Tuning a nanobody against a PqqD family protein

The target is a bacterial protein of the PqqD family. The site is mostly helical, with a hydrophobic patch bordered by acidic side chains and a strand edge.

Target sequence: MSSPSTPAGRPSAPGKRYVARSKQVAARRLGDEVMIMVGSEATVYTLNEVAAAIWEEADGVTPLDEIVQQRICREFDVAPAAALEDALALVEELAGHGVLIVSDTPIAQNNPPAAPEKEPG

Starting nanobody: DVQLVESGGGSVQAGGSLRLSCAASGKTSYLFAMGWFRQAPGKEREGVAAGRVSGSSTYYADSVKGRFTVSLDNAENTVYLQMNSLKPEDTALYYCAARRSIGLLILRPSEYDYWGQGTQVTVSS

Predicted structure:
């Protein structure tokens, strides 16, 4: 279905998106960044401080808009709607690489992904 | 290692247009985003515009929205800044910048790993 009336200024239910860390990755925190290796790939992804915060808060039950508001808008004086749109694009990209799991409903947490090691260098 | 080479700066009268180009070379396959910053005399460097390399997402400072357009040519590893309706307050050194880390497309200098030498844009009234 096309978008016959553009939802101008209103983000599409982005607050209903939930994110969890994939079980198929190894992660290490290095300073302010997190390095992630997907188990079936040789590729290492480097998340900057902001993306690392989203990664660390990705528990499957905290809505993405809350993560963005608490960790990003507080620190970076950025309009919440713009930050959320960018965050949605980011988590979709990371999900496409097998780094995150994204859902419109809370994600069952019987076996959450391993938390990143938080040993500051 | 990535090197950035800017071009397209110059002098123009208010209301005019300029197009800046920035070609990236080296290990460009790791780049996440490219963008433009500027610094006027006596002011801090501020973000102007940025775009994701593997996507269509862009971000603009409020002061340039509607007048400037950032675009990326991924095949050429080149970012452009089309500057229309230029004003004297747009006078600044304009820097191309690139980053490797994955993150939000926020215009903060500390997020960018590679920088060009800058190209002067001067807008006279």
């Amino acid at each position: 279905m096309s978008s016959p009336s553009t939802p101008a200024g209103r983000p599409s239910a982005p607050g209903k998106r939930y994110v969890a860390r994939s079980k198929q990755v190894a992660a290490r925190r290095l300073g302010d960044e997190v390095m992630i290796m997907v188990g079936s790939e040789a590729t290492v992804y480097t998340l900057n401080e902001v993306a690392a915060a989203i990664w660390e808060e990705a528990d499957g039950v905290t809505p993405l808009d809350e993560i963005v508001q608490q960790r990003i808008c507080r620190e970076f004086d950025v309009a919440p709607a713009a930050a959320l749109e960018d965050a949605l694009a980011l988590v979709e990209e990371l999900a496409g690489h097998g780094v995150l799991i994204v859902s419109d409903t809370p994600i069952a947490q019987n076996n959450p992904p391993a938390a990143p090691e938080k040993e500051p260098g | 290692d990535v090197q950035l080479v800017e071009s397209g700066g110059g002098s123009v009268q208010a209301g005019g247009s300029l197009r800046l180009s920035c070609a990236a070379s080296g290990k460009t396959s790791y780049l996440f985003a490219m963008g433009w910053f500027r610094q006027a005399p006596g002011k801090e460097r501020e973000g102007v515009a940025a775009g994701r390399v593997s996507g269509s997402s862009t971000y603009y400072a409020d002061s340039v929205k509607g007048r400037f357009t950032v675009s990326l040519d991924n095949a050429e590893n080149t970012v452009y800044l089309q500057m229309n309706s230029l004003k004297p307050e747009d006078t600044a050194l304009y820097y191309c910048a690139a980053r490797r880390s994955i993150g939000l497309l926020i215009l903060r200098p500390s997020e960018y790993d590679y920088w060009g030498q800058g190209t002067q844009v001067t807008v006279s009234s």

All structures and outcomes here are computed rather than measured, and reflect how a structure prediction model rates each variant's interface. Residues are numbered sequentially along each chain, without an antibody numbering scheme.

The starting binder works mainly through its CDR3 loop. Its Ile102 rests against target Tyr45, Leu47 and Leu94 and pairs backbones with target Thr46 and Asn48. Its Leu104 nestles among target Val50, Ile72, Asp86, Ala87 and Leu90. From CDR2, Arg52 forms salt bridges with target Asp86 and Glu93. Each step mutates the working design, meaning the best binder so far, and is compared with it.

1. Q: What does Ser101Thr/Leu105Tyr do in CDR3? A: It is predicted to be harmless, ranking about the same, and is not kept. Thr101 adds target Thr46 to the serine's contact with Asn48. Tyr105 leans on target Val50 and Val78 but lacks the leucine's backbone hydrogen bond to Asp86. Binder Arg52 also loses its salt bridge to target Asp86, while binder Ile106 and Arg108 leave target Val78 and Phe76. The gains and losses may cancel.

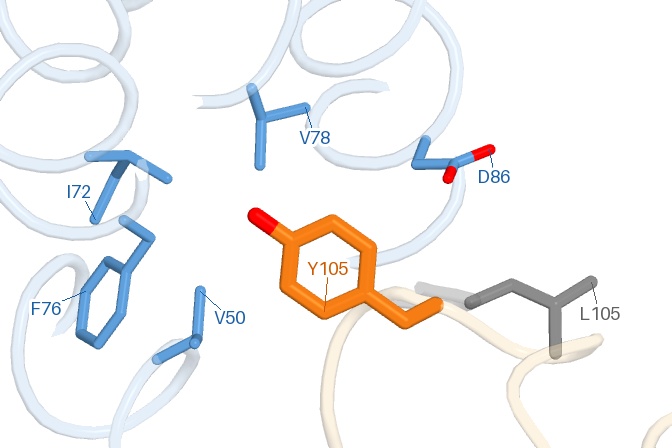
Leu105Tyr, with the old side chain in gray, the new one in orange, and target Val50, Ile72, Phe76, Val78 and Asp86 in blue. Only one of the repeated predictions is pictured each time, with dashes for its possible hydrogen bonds; the text counts only contacts that most of the models share.

2. Q: How does Gly103Phe/Arg108Trp, also in CDR3, fare? A: It ranks lower and is dropped. Gly103 only grazes target Asn48, Ala51 and Leu90, while Arg108 lies against target Phe76. The variant cannot be placed reliably, so its contacts are unknown. Either new ring might crowd the interface.

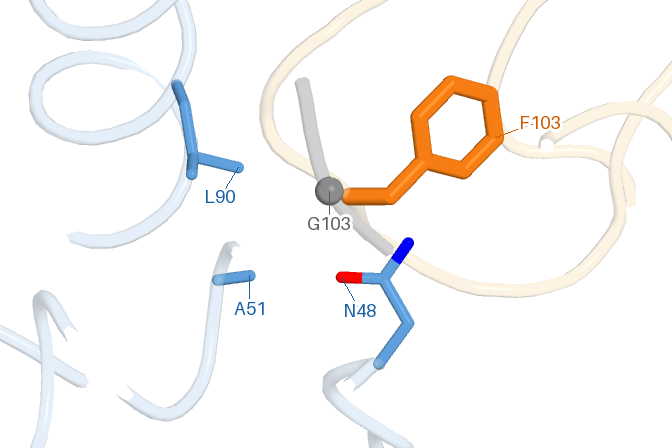
Gly103Phe beside target Asn48, Ala51 and Leu90.

3. Q: What happens with Ile106Lys in CDR3? A: The variant is predicted to bind more weakly, so isoleucine stays. Ile106 sits against target Val78, and the lysine version has no dependable pose. A likely reason is that a charged side chain gives up favorable contact with water when pressed against a hydrophobic surface.

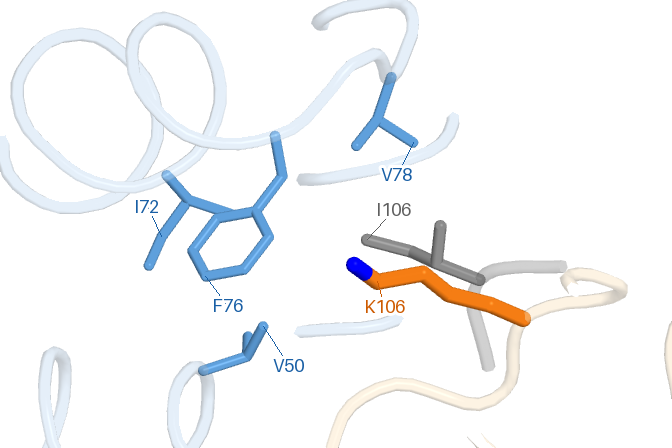
Ile106Lys with target Val50, Ile72, Phe76 and Val78.

4. Q: What about Phe32Tyr/Ser101Thr, spanning CDR1 and CDR3? A: The pair is predicted to be helpful and enters the working design. Phe32 hardly reaches target Glu93, whereas tyrosine, with its added hydroxyl, hydrogen bonds to it. Thr101 keeps the contact with target Asn48 and adds Glu33. The new hydrogen bond is a plausible explanation, though neither mutation is tested alone.

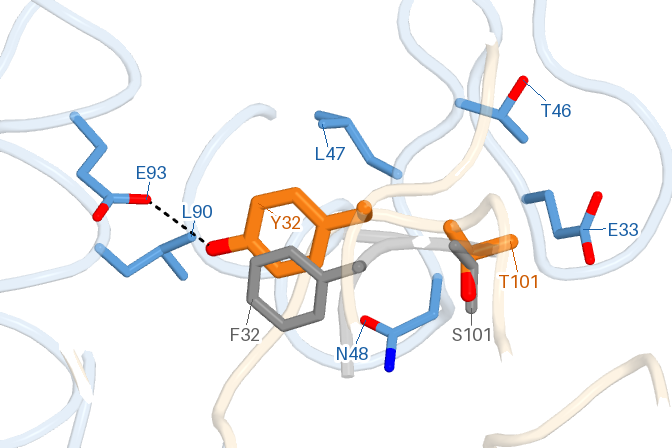
Phe32Tyr/Ser101Thr with target Glu33, Thr46, Asn48 and Glu93.

5. Q: How does Tyr32Leu/Thr101Asn compare at those same positions? A: It ranks far lower and is discarded. Tyr32's hydrogen bond to target Glu93 and Thr101's packing against target Glu33 and Asn48 give way to an uncertain pose. A leucine side chain cannot make that bond, and asparagine lacks threonine's methyl group, so both changes could contribute.

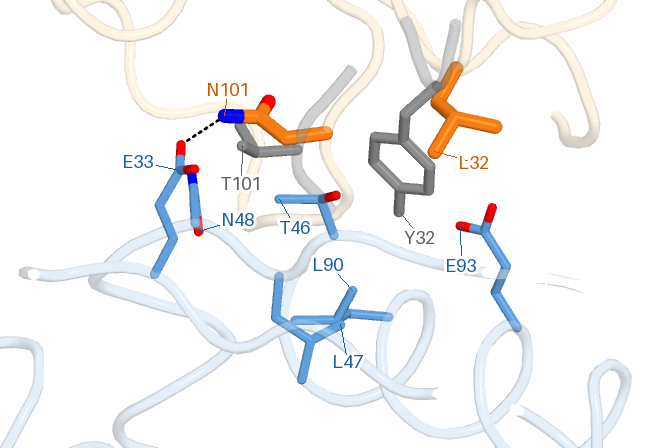
Tyr32Leu/Thr101Asn with target Glu33, Thr46, Asn48 and Glu93.

6. Q: What is the effect of Leu104Tyr, in the middle of CDR3? A: It is predicted to be very harmful, and leucine stays. Leu104 fits among target Val50, Asp86, Ala87 and Leu90, and with tyrosine no convincing complex emerges. This pocket probably suits a branched aliphatic side chain better than a long, rigid ring with a polar tip.

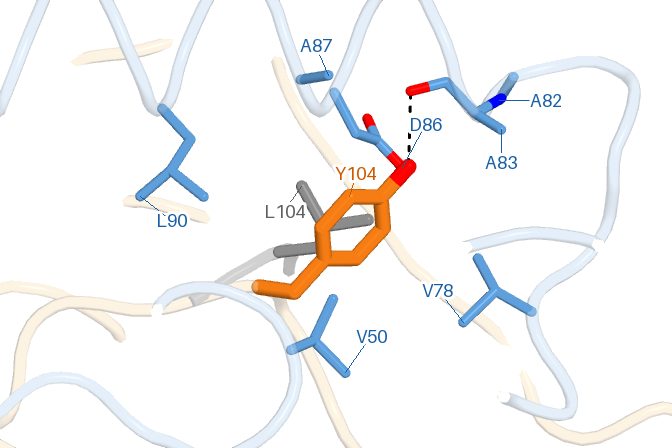
Leu104Tyr among target Val50, Asp86, Ala87 and Leu90.

7. Q: What does Leu31Ile do in CDR1? A: It ranks higher and is carried forward. Neither side chain makes a lasting contact with the target, so the contacts do not explain the gain. An effect on the loop's shape is possible.

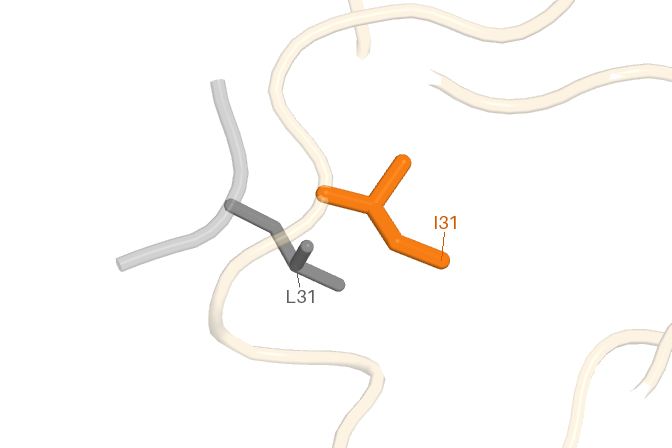
Leu31Ile, with no target residue near enough to draw.

8. Q: How does Gly103Ala fare in CDR3? A: The variant is predicted to bind much more weakly and is rejected. Glycine only brushes target Asn48, Ala51 and Leu90, yet adding a methyl group leaves the binder without a reliable placement. The loop may need glycine's small size, or backbone angles that other residues adopt less easily. A residue with little contact can still be hard to replace.

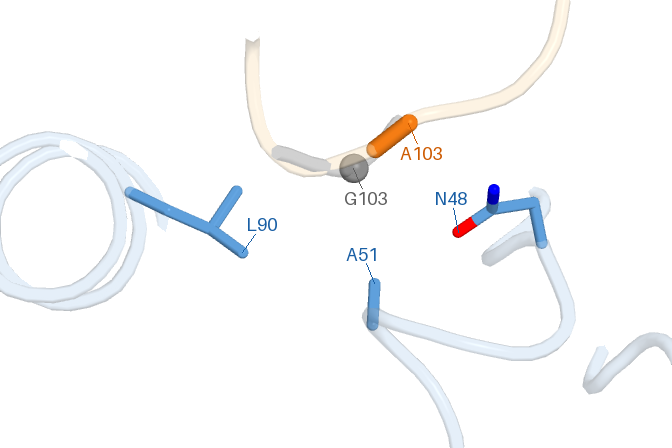
Gly103Ala next to target Asn48, Ala51 and Leu90.

9. Q: What follows from Arg52Tyr/Gly103Asp, in CDR2 and CDR3? A: The pair ranks far lower and is set aside. Its pose is unresolved, but tyrosine cannot replace Arg52's salt bridges to target Asp86 and Glu93, and aspartate adds bulk where glycine skims the surface. Making the binder more negative probably suits this acidic site poorly, although losing glycine could be enough by itself.

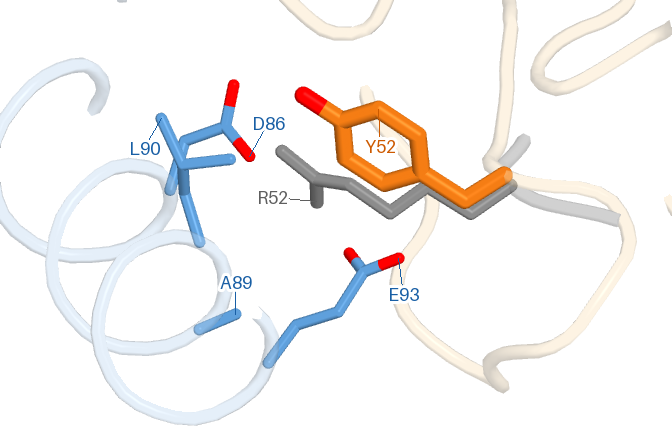
Arg52Tyr, laid onto the earlier design's pose, with target Asp86, Ala89, Leu90 and Glu93.

10. Q: What does Ile102Phe/Leu104Ser do in CDR3? A: It is predicted to be very harmful, so the working design stands. Ile102 normally covers target Tyr45, Leu47 and Leu94, and Leu104 fills the space by target Val50, Ala87 and Leu90. The variant yields no trustworthy contacts. Small, polar serine would plausibly leave that space unfilled, but this step cannot separate the two mutations.

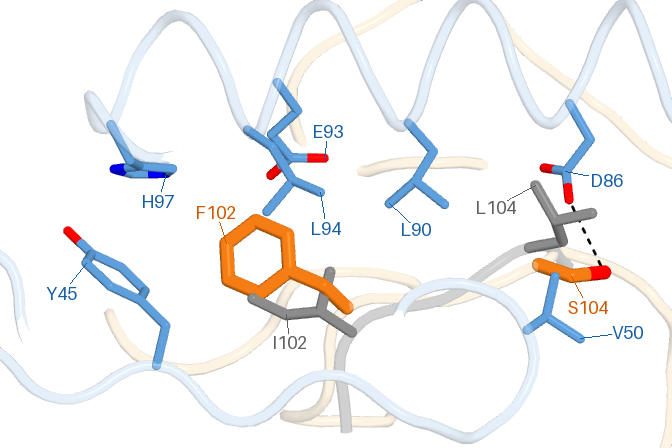
Ile102Phe/Leu104Ser with target Tyr45, Val50, Asp86, Leu90 and Leu94.

11. Q: Where does Gly103Tyr land? A: It ranks far lower, and glycine remains. The faint contacts with target Asn48, Ala51 and Leu90 give way to a complex that cannot be modelled with confidence. Since alanine fares similarly, the problem seems to be the loss of glycine more than the ring itself.

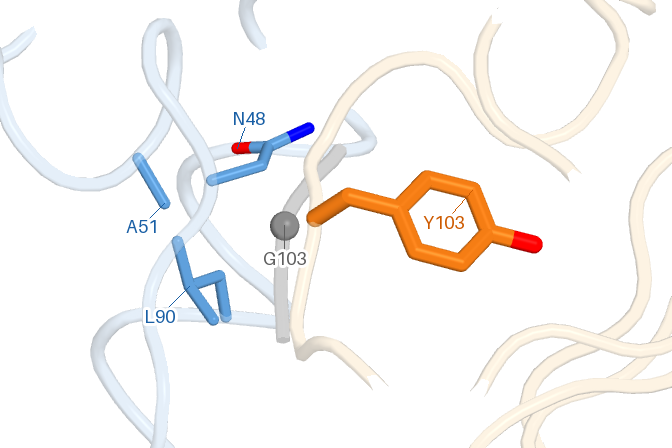
Gly103Tyr near target Asn48, Ala51 and Leu90.

12. Q: What about Tyr32Leu/Ser57Asp, in CDR1 and CDR2? A: This variant is predicted to bind more weakly and is not kept. Tyr32 both hydrogen bonds to and lies against target Glu93, while Leu32 holds no stable contact. Binder position 57 stays at the fringe of target Ala89 either way, and binder Thr101 picks up target Thr46. Losing the tyrosine is the more visible cost, though the extra negative charge may matter too.

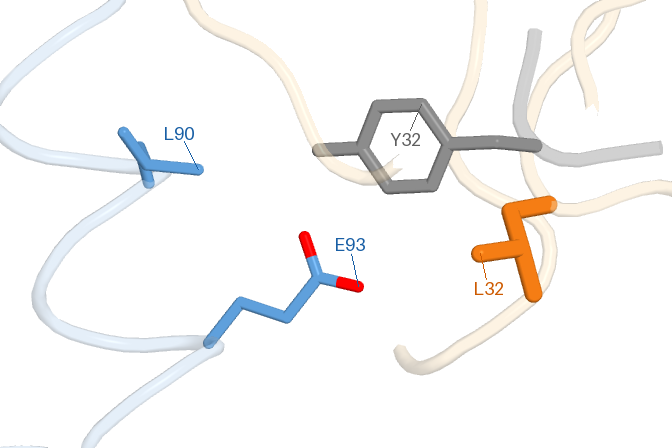
Tyr32Leu beside target Leu90 and Glu93.

13. Q: How does Arg99Leu, at the start of CDR3, compare? A: It is predicted to bind more tightly and becomes the working design. Both side chains scarcely meet target Asn48, and the new packing appears elsewhere: binder Arg52, Thr101 and Leu107 meet target Leu90, Thr46 and Val50, respectively. The benefit therefore looks indirect, perhaps from the loop settling differently against the site.

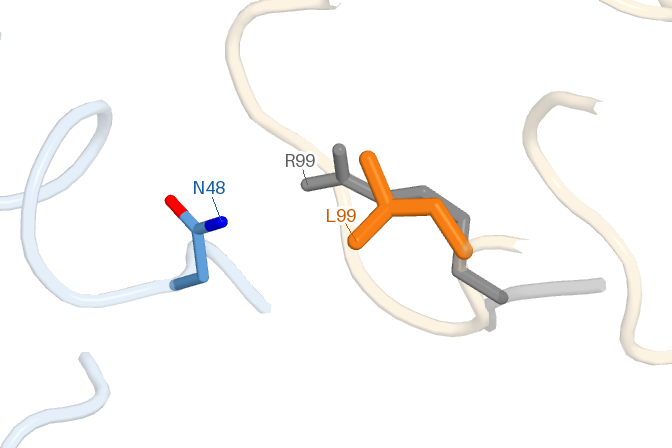
Arg99Leu with target Asn48.

14. Q: What comes of Tyr30Ser/Arg108Thr, in CDR1 and CDR3? A: The pair ranks higher, and both mutations are kept. Binder position 30 has no persistent target contact before or after, and Thr108 rests on target Phe76 as the arginine does. The contacts reveal neither the reason nor which mutation matters.

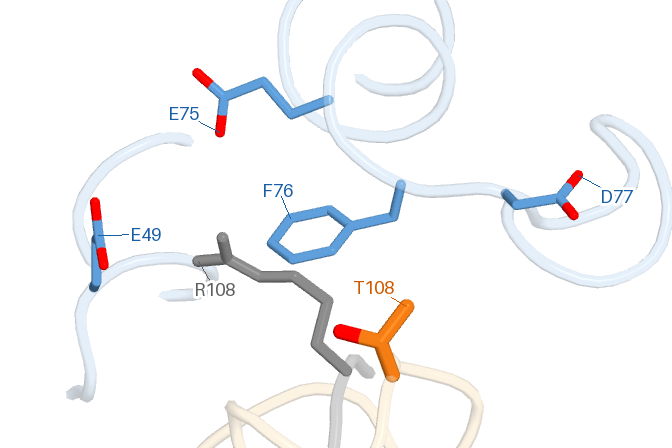
Arg108Thr with target Glu49, Glu75, Phe76 and Asp77.

15. Q: What does Leu107Gly/Thr108Pro do in CDR3? A: It is predicted to be helpful and joins the working design. Gly107 gives up the leucine's contact with target Val50, while Pro108 stays on target Phe76. Binder Glu111 now lies against target Val50 and hydrogen bonds to its backbone and to target Asn48. Flexible glycine beside rigid proline often favors a turn, which may help position Glu111.

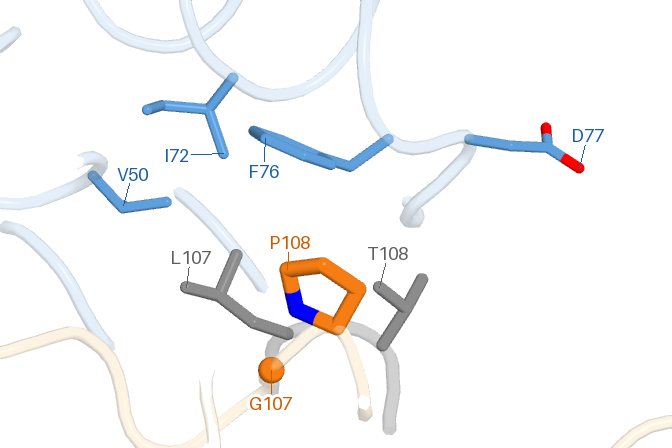
Leu107Gly/Thr108Pro with target Val50, Ile72, Phe76 and Asp77.

16. Q: How does Ile102Phe/Glu111Asn fare in CDR3? A: It ranks about level and is not adopted. Phe102 keeps the isoleucine's packing and backbone pairing, and spreads onto target Thr46, Leu90, Glu93 and His97. Asn111, however, loses the glutamate's hydrogen bonds to target Asn48 and Val50. Target Glu93 also loses its packing with binder Tyr32 and its salt bridge with binder Arg52. These changes may offset each other, and the ring's fit here points to serine as the likelier problem in step 10.

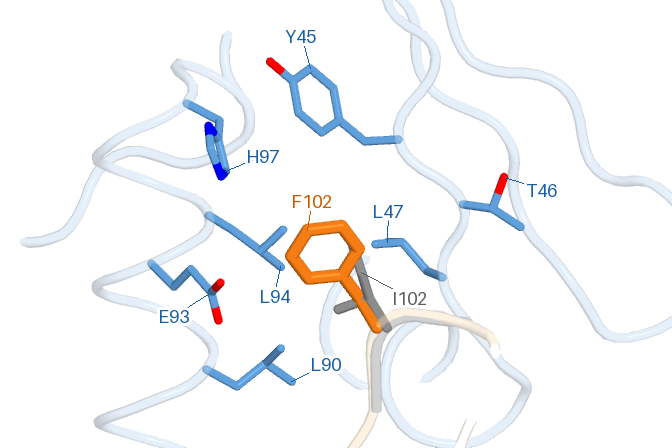
Ile102Phe among target Tyr45, Thr46, Leu47, Leu90, Glu93, Leu94 and His97.

17. Q: What happens with Gly103Glu/Glu111Val in CDR3? A: The pair is predicted to be harmful and is dropped. Unlike glycine, Glu103 presses against target Asn48 and Val50 and hydrogen bonds to the backbone of target Glu49, Val50 and Ala51. Val111 loses the glutamate's hold on target Val50 but bonds to target Asn48 through its own backbone, and binder Thr101 gains a hydrogen bond to that same asparagine. The new bonds apparently do not repay the cost of replacing Gly103, Glu111 or both.

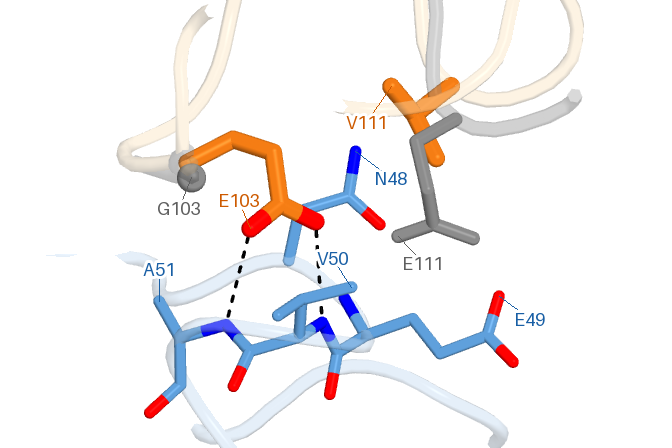
Gly103Glu/Glu111Val with target Asn48, Glu49, Val50 and Ala51.

The best design overall comes from step 15 and ranks far higher than the start. It carries Tyr30Ser/Leu31Ile/Phe32Tyr/Arg99Leu/Ser101Thr/Leu107Gly/Arg108Pro, and its interface is predicted with confidence.

Final sequence: DVQLVESGGGSVQAGGSLRLSCAASGKTSSIYAMGWFRQAPGKEREGVAAGRVSGSSTYYADSVKGRFTVSLDNAENTVYLQMNSLKPEDTALYYCAALRTIGLLIGPPSEYDYWGQGTQVTVSS

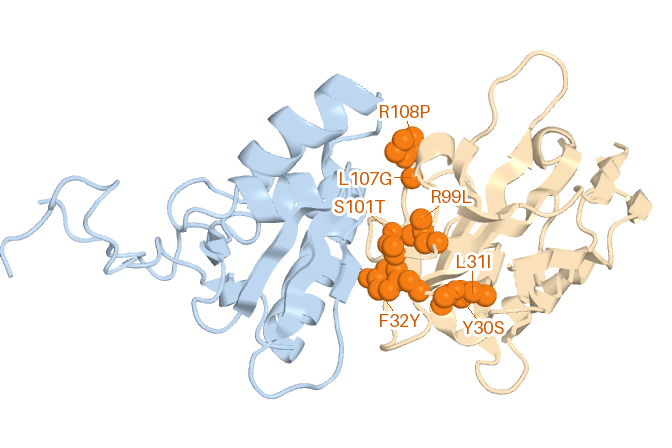
The final complex, with the target in pale blue, the binder in pale orange, and side chains that differ from the start as orange spheres.

For this target, the predictions favor a hydrophobic CDR3 core built on Ile102, Gly103 and Leu104. Position 102 pairs with the target's backbone and covers target Tyr45, Leu47 and Leu94, with phenylalanine apparently tolerated. Glycine outranks every alternative tried at 103, and leucine at 104 fills the pocket around target Val50, Ile54, Ile72 and Leu90. Nonpolar binder Ile106 and Pro108 extend the packing to target Val78 and Phe76.

Around that core, the predictions favor partners for the acidic rim. Binder Arg52 bridges target Asp86 and Glu93, and binder Tyr32 hydrogen bonds to the latter. In the final model, binder Lys65 and Arg100 pair with target Glu85 and Glu33, though neither is tested by mutation. Binder Thr101 and Glu111 supply packing and hydrogen bonds around target Asn48.

The predictions argue against replacing the binder's Gly103, putting tyrosine at 104 or putting lysine at 106. Paired mutations also cast doubt on serine at 104 and on removing Tyr32 or Arg52. Binder positions with little target contact, such as 31 and 99, are still worth exploring, since isoleucine and leucine there each raise the ranking.